Target, a NIPSNAP domain-containing protein from Pseudomonadota: MIYELKKYTANPGKAEALKQRFQARTMPIFERLGIEVLHCWTEPGAPDAFYYLTRFPSAEARDAALQAFGADPEWKAAKAASETDGPLLAGQTTVALVPTEFSPHEKA

Starting binder, a nanobody (VHH): QVQLVESGGGLVRTGGSLRLSCAASGSLFGDLTHKWYRQAPGLQREWIATIFDDGEVDYASSVEGRFTGSRENEETVYLYLNNLEPEDTAVYYCEVFDSGTNKSYWGQGTQVTVSS

The two are predicted to dock like this:
């Protein structure tokens, strides 16, 4: 199992649009493509920040799933429709993670 | 302070190609996201590509298939402009977002002119 924590930072005034797109479009497309979302968070004191955690069976499975997502016609249409005034994201960070042997929930 | 320098613009004929570069330097603290924009005379600035910290590239539909972005390192990216048309004539700008400070920085732009 490999996990991926993403932090999105929205452009000014775009935080709600970003979260609404993620909930209404990104998550259902992820589900269709087999991308498992475990949690989504906001950060107190950082209203433009949005985090989510995904899980994949392997690094190869992650790469294939993310390639399929980026090429997906439904996603491309949703992205274009929401970004007529420019991108919603100012930027992102990505951290790939593997569970430790002492992780309390990985074995459950 | 952060400095951001675009280069590689110039005059090219229809169907030609150029490579733009954007190099960021100075007090940068987090992962960097680079974006390319362009602005033709009398028009609003148009987003054309985003190059993420991990090298993934996202394109506007107007340039997809013709333009290619790539990341050389944490600070420097390229935008390859292929099959250029007169409507691609614009000043091309690079923006960099520093996730460590949540600040964006802009270059002064590089002119691309496509003649028929």
């Amino acid at each position: 199992m490999i996990y991926e924590l993403k932090k999105y930072t929205a452009n000014p005034g775009k935080a709600e649009a970003l979260k609404q797109r993620f909930q209404a479009r990104t998550m259902p497309i992820f589900e269709r493509l087999g991308i498992e979302v475990l949690h989504c968070w906001t950060e107190p004191g950082a209203p433009d920040a949005f985090y989510y955690l995904t899980r994949f069976p392997s690094a190869e499975a992650r790469d294939a799933a993310l390639q399929a997502f980026g090429a997906d016609p439904e996603w491309k249409a949703a992205k274009a429709a929401s970004e007529t005034d420019g991108p919603l994201l100012a930027g992102q960070t990505t951290v790939a993670l593997v569970p430790t042997e002492f992780s309390p929930h990985e074995k459950a | 302070q952060v400095q951001l320098v675009e280069s590689g613009g110039g005059l090219v004929r229809t169907g030609g190609s150029l490579r733009l570069s954007c190099a960021a330097s100075g007090s940068l603290f987090g992962d960097l996201t680079h974006k390319w924009y362009r602005q033709a005379p009398g028009l609003q600035r148009e987003w054309i590509a985003t190059i993420f910290d991990d090298g993934e590239v996202d394109y506007a539909s107007s340039v997809e298939g013709r333009f290619t972005g790539s990341r050389e390192n944490e600070e420097t990216v390229y935008l390859y402009l292929n099959n250029l048309e007169p409507e691609d004539t614009a000043v091309y700008y690079c923006e960099v977002f520093d996730s460590g400070t949540n600040k964006s920085y802009w270059g002064q732009g590089t002119q691309v002119t496509v003649s028929s």

The site spans the target's strand residues K6, K7, T9 and A90 to T94, loop residues P87 and L89, and helix residues K76 and K79. Numbering is sequential along each chain, not an antibody scheme. All structures and binding changes here are computed, and none is confirmed by measurement. Substitutions are made in the binder and judged against the working design, the best so far.

Problem: Is D58N/F97Y predicted to harm or help the complex?

Solution: Harm it, greatly. Originally, D58 in CDR2 forms a salt bridge with target K79, and F97 in CDR3 rests on target T9, A90 and G91. No reliable pose emerges, so the lost charge or the added hydroxyl could be responsible.

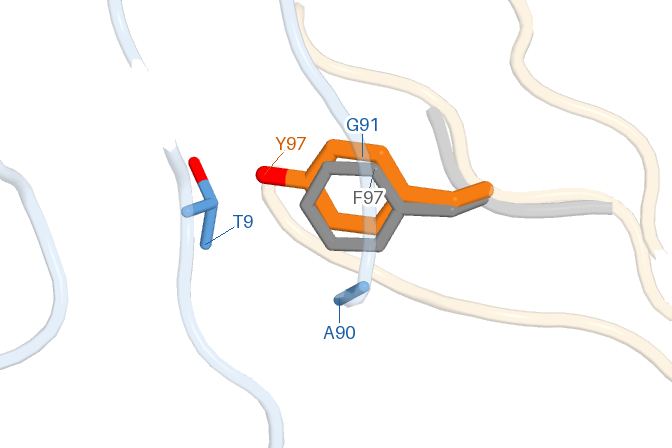
F97Y overlaid on the earlier pose by target T9, A90 and G91, with the old side chain gray, the new orange and target residues blue. These views use one predicted model apiece and draw its polar contacts as dashes; some don't hold up in repeat predictions, and the text doesn't count them.

Problem: Does F97T strengthen predicted binding?

Solution: No, it gets much weaker, with no dependable pose. Threonine is probably too small to cover target T9, A90 and G91 as the phenyl ring does.

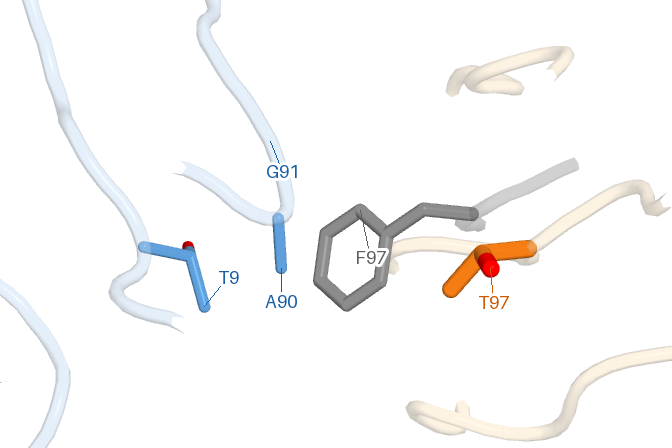
F97T beside target T9, A90 and G91.

Problem: How does D53N/V57I affect the modelled bound state?

Solution: It is stabilised, and this becomes the working design. In CDR2, position 53 only grazes the target and 57 makes no lasting contact, before or after. Nearby, binder D54 gains a hydrogen bond to target Q92 and binder F52 reaches target G91, though binder T33 loses a backbone hydrogen bond. The loop may settle better, but neither substitution is isolated.

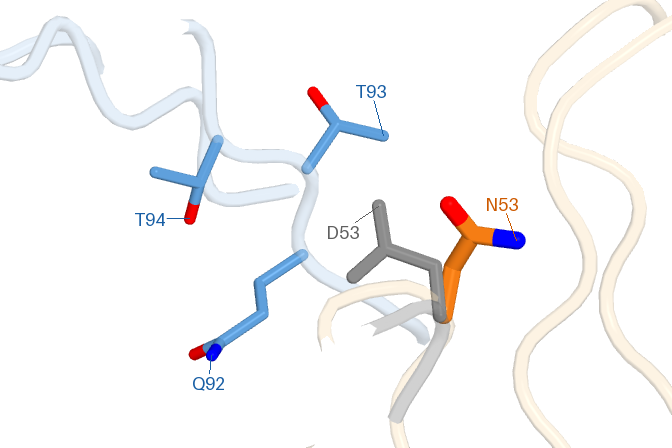
D53N near target Q92, T93 and T94.

Problem: Tell me if N102L compromises predicted binding.

Solution: No, it stays about the same, and the substitution is not kept. Either side chain at this CDR3 position merely brushes target T9, so leucine probably has little to bury.

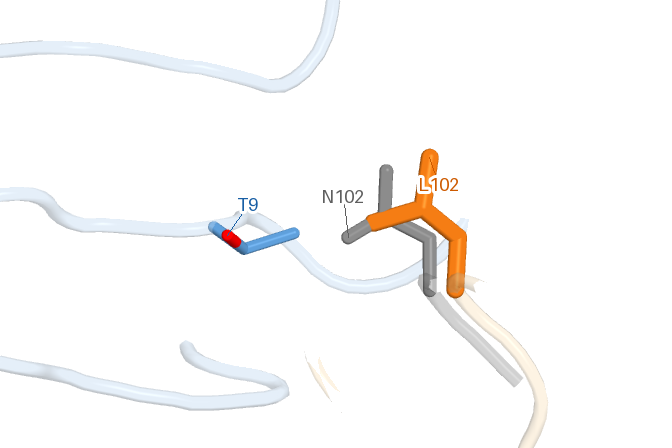
N102L near target T9.

Problem: Should D54G/D58F be considered a predicted gain-of-binding variant?

Solution: No, it loses heavily. Binder D54 hydrogen-bonds to target Q92 and T94, and D58 pairs with target K79. Neither glycine nor phenylalanine can supply those side-chain bonds, and no reliable pose remains.

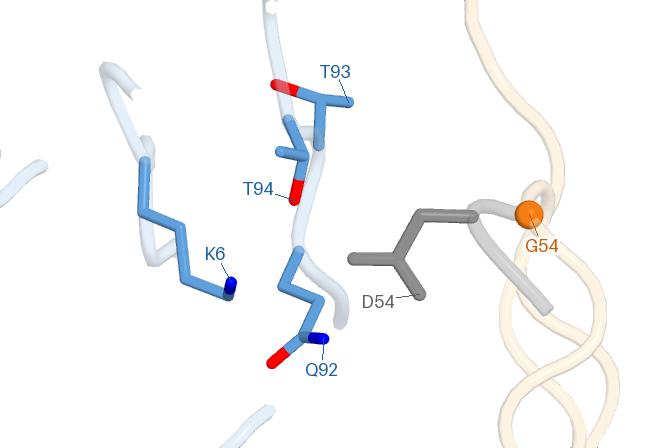
D54G overlaid on the earlier pose by target K6, Q92, T93 and T94.

Problem: True or false: G100R makes a weaker predicted binder.

Solution: False, it makes a stronger one and is carried forward. Neither residue at this CDR3 position holds a steady target contact, although binder N53 now packs against target T93. The benefit is presumably indirect.

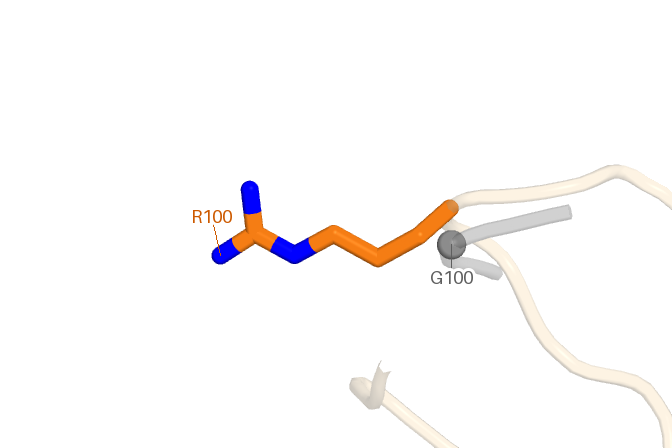
G100R, with no target residue close enough to draw.

Problem: Is F52S/S99K expected to harm or help the complex?

Solution: Harm it severely, leaving no trustworthy pose. F52 in CDR2 covers target L89, G91 and Q92, while S99 in CDR3 skims target K7 and T93. Losing the ring may be costly, as may putting lysine near another lysine.

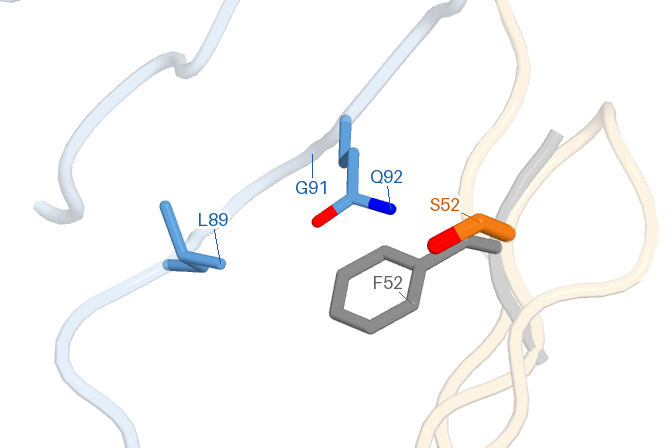
F52S overlaid on the earlier pose by target L89, G91 and Q92.

Problem: Does D58G/F97I strengthen modelled binding?

Solution: No, it falls sharply, and the pose is uncertain. Glycine cannot pair with target K79, and branched isoleucine may fit poorly where the flat ring meets target T9, A90 and G91.

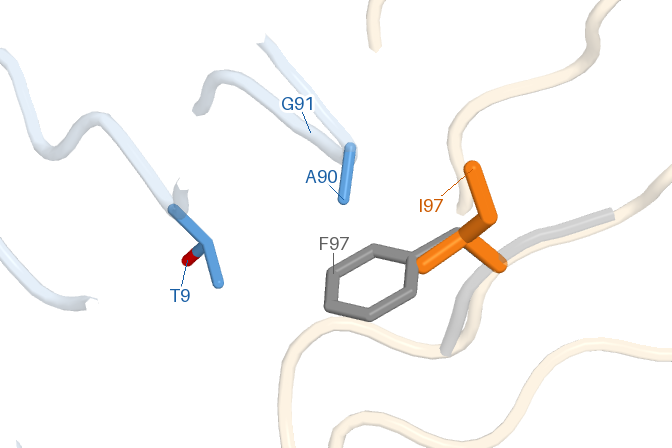
F97I overlaid on the earlier pose by target T9, A90 and G91.

Problem: What does N53D/E56M do to the predicted bound state?

Solution: It destabilises it. E56 in CDR2 has a salt bridge to target K6 and a hydrogen bond to target Q92, whereas methionine only grazes target L66. Binder position 53 trades packing on target T93 for a hydrogen bond to Q92, while binder D54 loses Q92 and F52 loses target G91. The polar network appears disrupted.

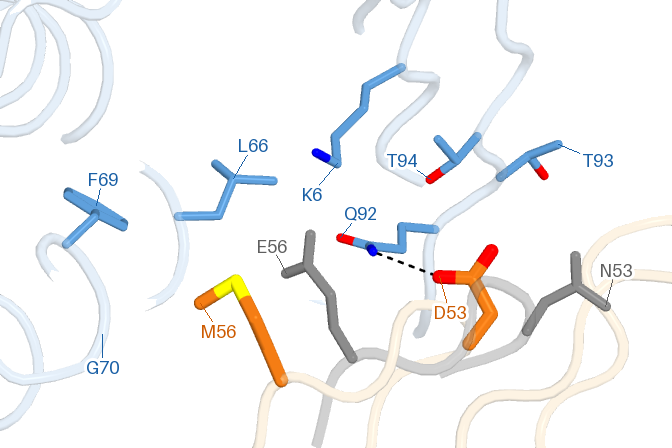
N53D/E56M with target residues including K6, L66, Q92 and T93.

Problem: Tell me if F52W/D54R compromises computed binding.

Solution: Yes, badly. Tryptophan keeps the packing on target L89, G91 and Q92, but arginine only leans on target T94, without aspartate's hydrogen bonds. Binder E56 also loses target K6 and Q92. A positive charge near K6 is a plausible cause, though the larger ring may contribute.

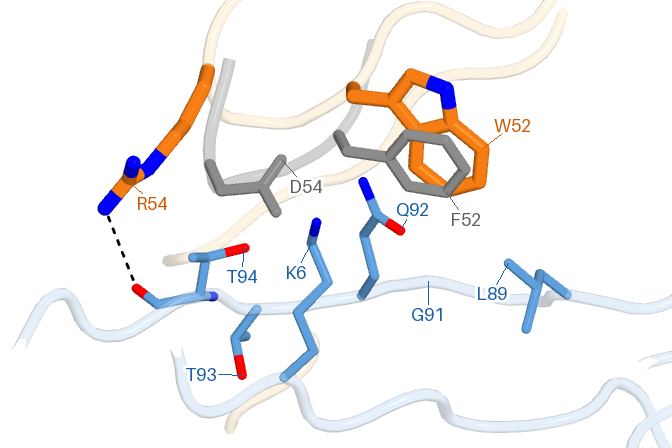
F52W/D54R with target K6, L89 and G91 to T94.

Problem: Is D58V/F97W a gain-of-binding variant in the predictions?

Solution: No, the loss is large and no credible pose appears. Valine gives up the salt bridge to target K79, and tryptophan may crowd target T9, A90 and G91.

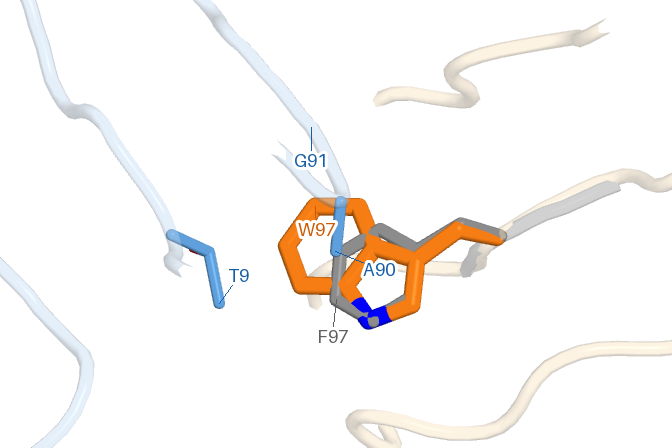
F97W overlaid on the earlier pose by target T9, A90 and G91.

Problem: True or false: D58S/F97L is expected to weaken the binder.

Solution: True, and by a lot, with no settled pose. Serine offers target K79 no charge, and leucine, though hydrophobic, lacks the flat face that covers target A90 and G91. Their effects cannot be separated.

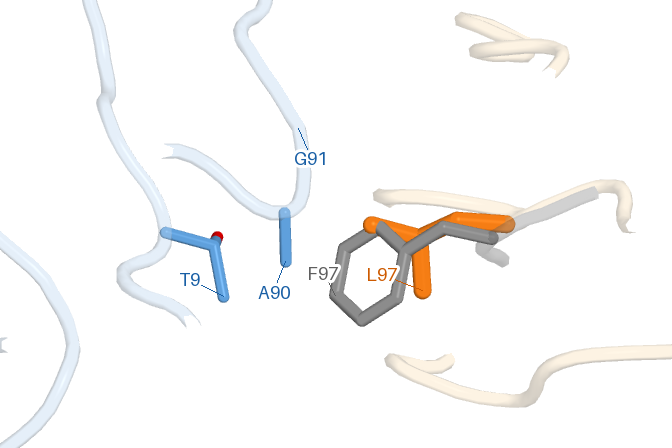
F97L beside target T9, A90 and G91.

Problem: Is E56M alone harmful or helpful to the modelled complex?

Solution: Very harmful. Methionine loses the salt bridge to target K6 and the hydrogen bond to target Q92, which it now just brushes. This spot seems to favor a polar, acidic group. The contacts do not clearly explain why the loss is milder alongside N53D.

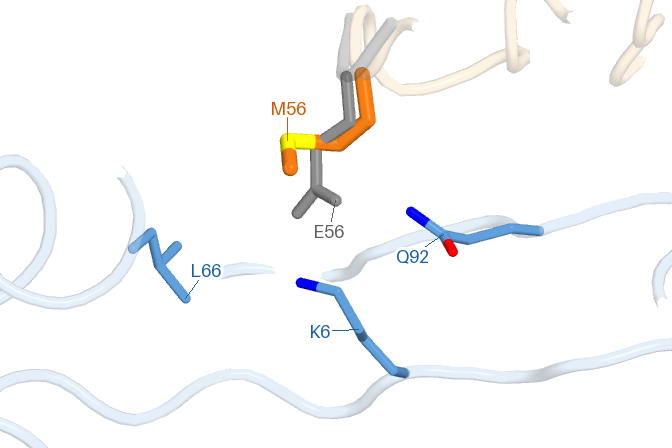
E56M with target K6, L66 and Q92.

Problem: Does D31N/D58N strengthen predicted binding?

Solution: No, it becomes far weaker. In CDR1, N31 packs against target T93 just as D31 does. Binder N58 keeps a hydrogen bond to target K79 in place of the salt bridge, and binder E56 loses target K6. Removing two negative charges may be costly against this lysine-rich site.

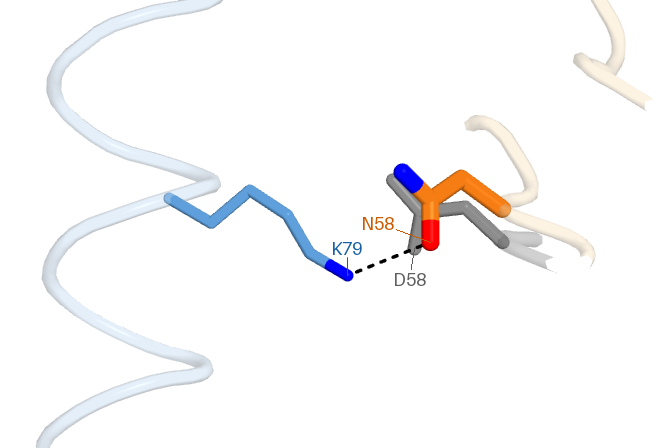
D58N beside target K79.

Problem: How would you characterise the computed impact of R100A/N102E on the bound state?

Solution: It is strongly destabilised. Binder E102 gains a salt bridge to target K7, and A100, like arginine, has no lasting contact. However, binder N53 loses target T93 and binder E56 loses target K6. The loss fits an indirect role for R100, and shows that a new salt bridge need not bring a net gain.

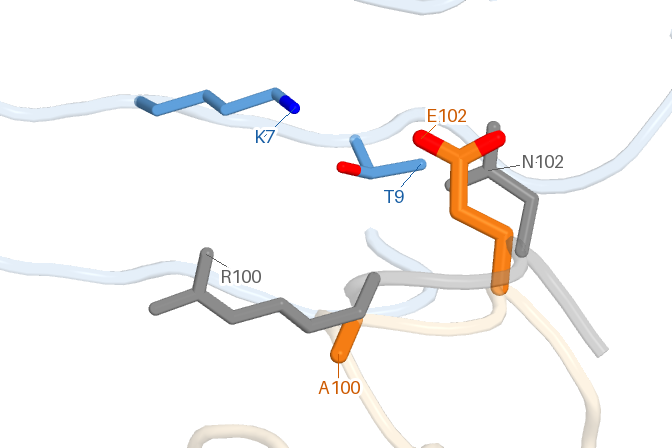
R100A/N102E with target K7 and T9.

Problem: Tell me if F52L compromises predicted binding.

Solution: Yes, severely. The ring covers target L89, G91 and Q92, but leucine only skims Q92. Binder T33, K35 and N53 lose packing too, and new hydrogen bonds to target N11 and Q92 do not compensate. The ring probably helps seat the whole interface.

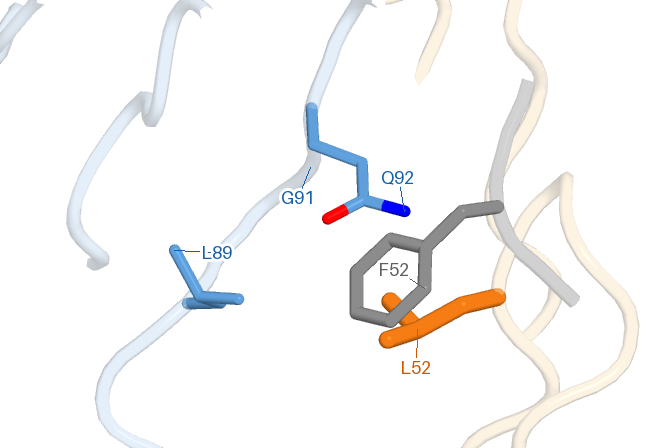
F52L beside target L89, G91 and Q92.

Problem: Should T33F/N102Q count as a modelled gain in binding?

Solution: No, it loses binding. In CDR1, F33 spreads from target G91 onto T9 and A90, while binder Q102 just grazes target D48. Binder K35 loses its hydrogen bonds to the backbone of target L89 and A90 and bonds to target N11 instead. The added bulk may displace it.

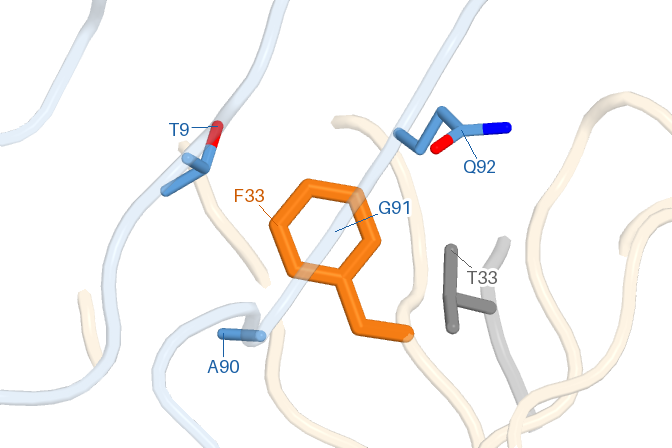
T33F with target T9, A90, G91 and Q92.

Problem: True or false: F52N/D54N weakens predicted binding.

Solution: True, drastically, and no reliable pose is found. Binder N52 lacks the ring that covers target L89 to Q92. Binder N54 could still hydrogen-bond to target Q92 and T94, but has no charge. The ring's loss could suffice, given F52L.

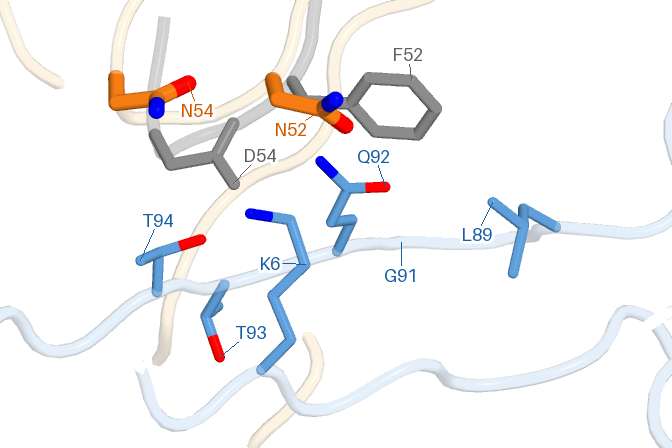
F52N/D54N overlaid on the earlier pose by target K6, L89 and G91 to T94.

Problem: Is F29S/S99G predicted to harm or help the complex?

Solution: Help it, and the pair is kept. Position 29 in CDR1 has no steady contact either way, and G99 in CDR3 still only brushes target K7. Binder E56 even loses its salt bridge to target K6, though binder D54 makes one in this design. The contacts do not clearly explain the gain.

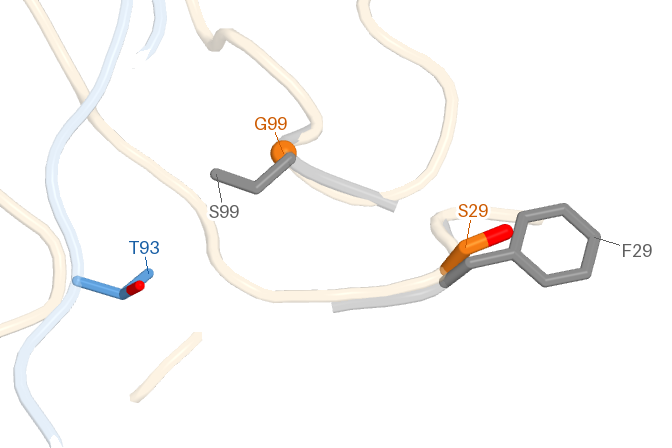
F29S/S99G with target T93.

The best design combines F29S/D53N/V57I/S99G/G100R. It has a confidently modelled interface and is predicted to bind far better than the start.

Final sequence: QVQLVESGGGLVRTGGSLRLSCAASGSLSGDLTHKWYRQAPGLQREWIATIFNDGEIDYASSVEGRFTGSRENEETVYLYLNNLEPEDTAVYYCEVFDGRTNKSYWGQGTQVTVSS

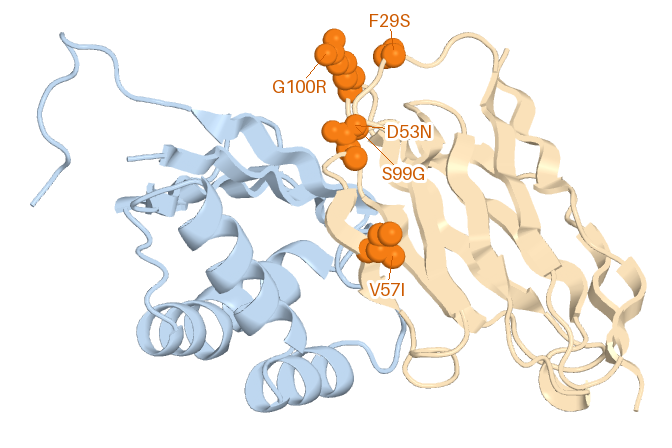
The final complex, target pale blue and binder pale orange, with side chains that differ from the start as orange spheres.

The predictions favor phenylalanine at binder positions 52 and 97, covering target L89 to Q92 and T9. They also favor acidic side chains in CDR2: D54 and E56 toward target K6, Q92 and T94, and D58 toward target K79, although only E56 is tested alone. A small residue at binder 33 seems to leave K35 room to bond to the backbone of target L89 and A90. In the framework, W47 rests on target P87 and E64 pairs with target K76, both untested.

The predicted gains come from positions with little direct contact, including arginine at 100. The predictions argue against replacing either phenylalanine, removing the CDR2 acids at 54, 56 and 58, or adding bulk at 33.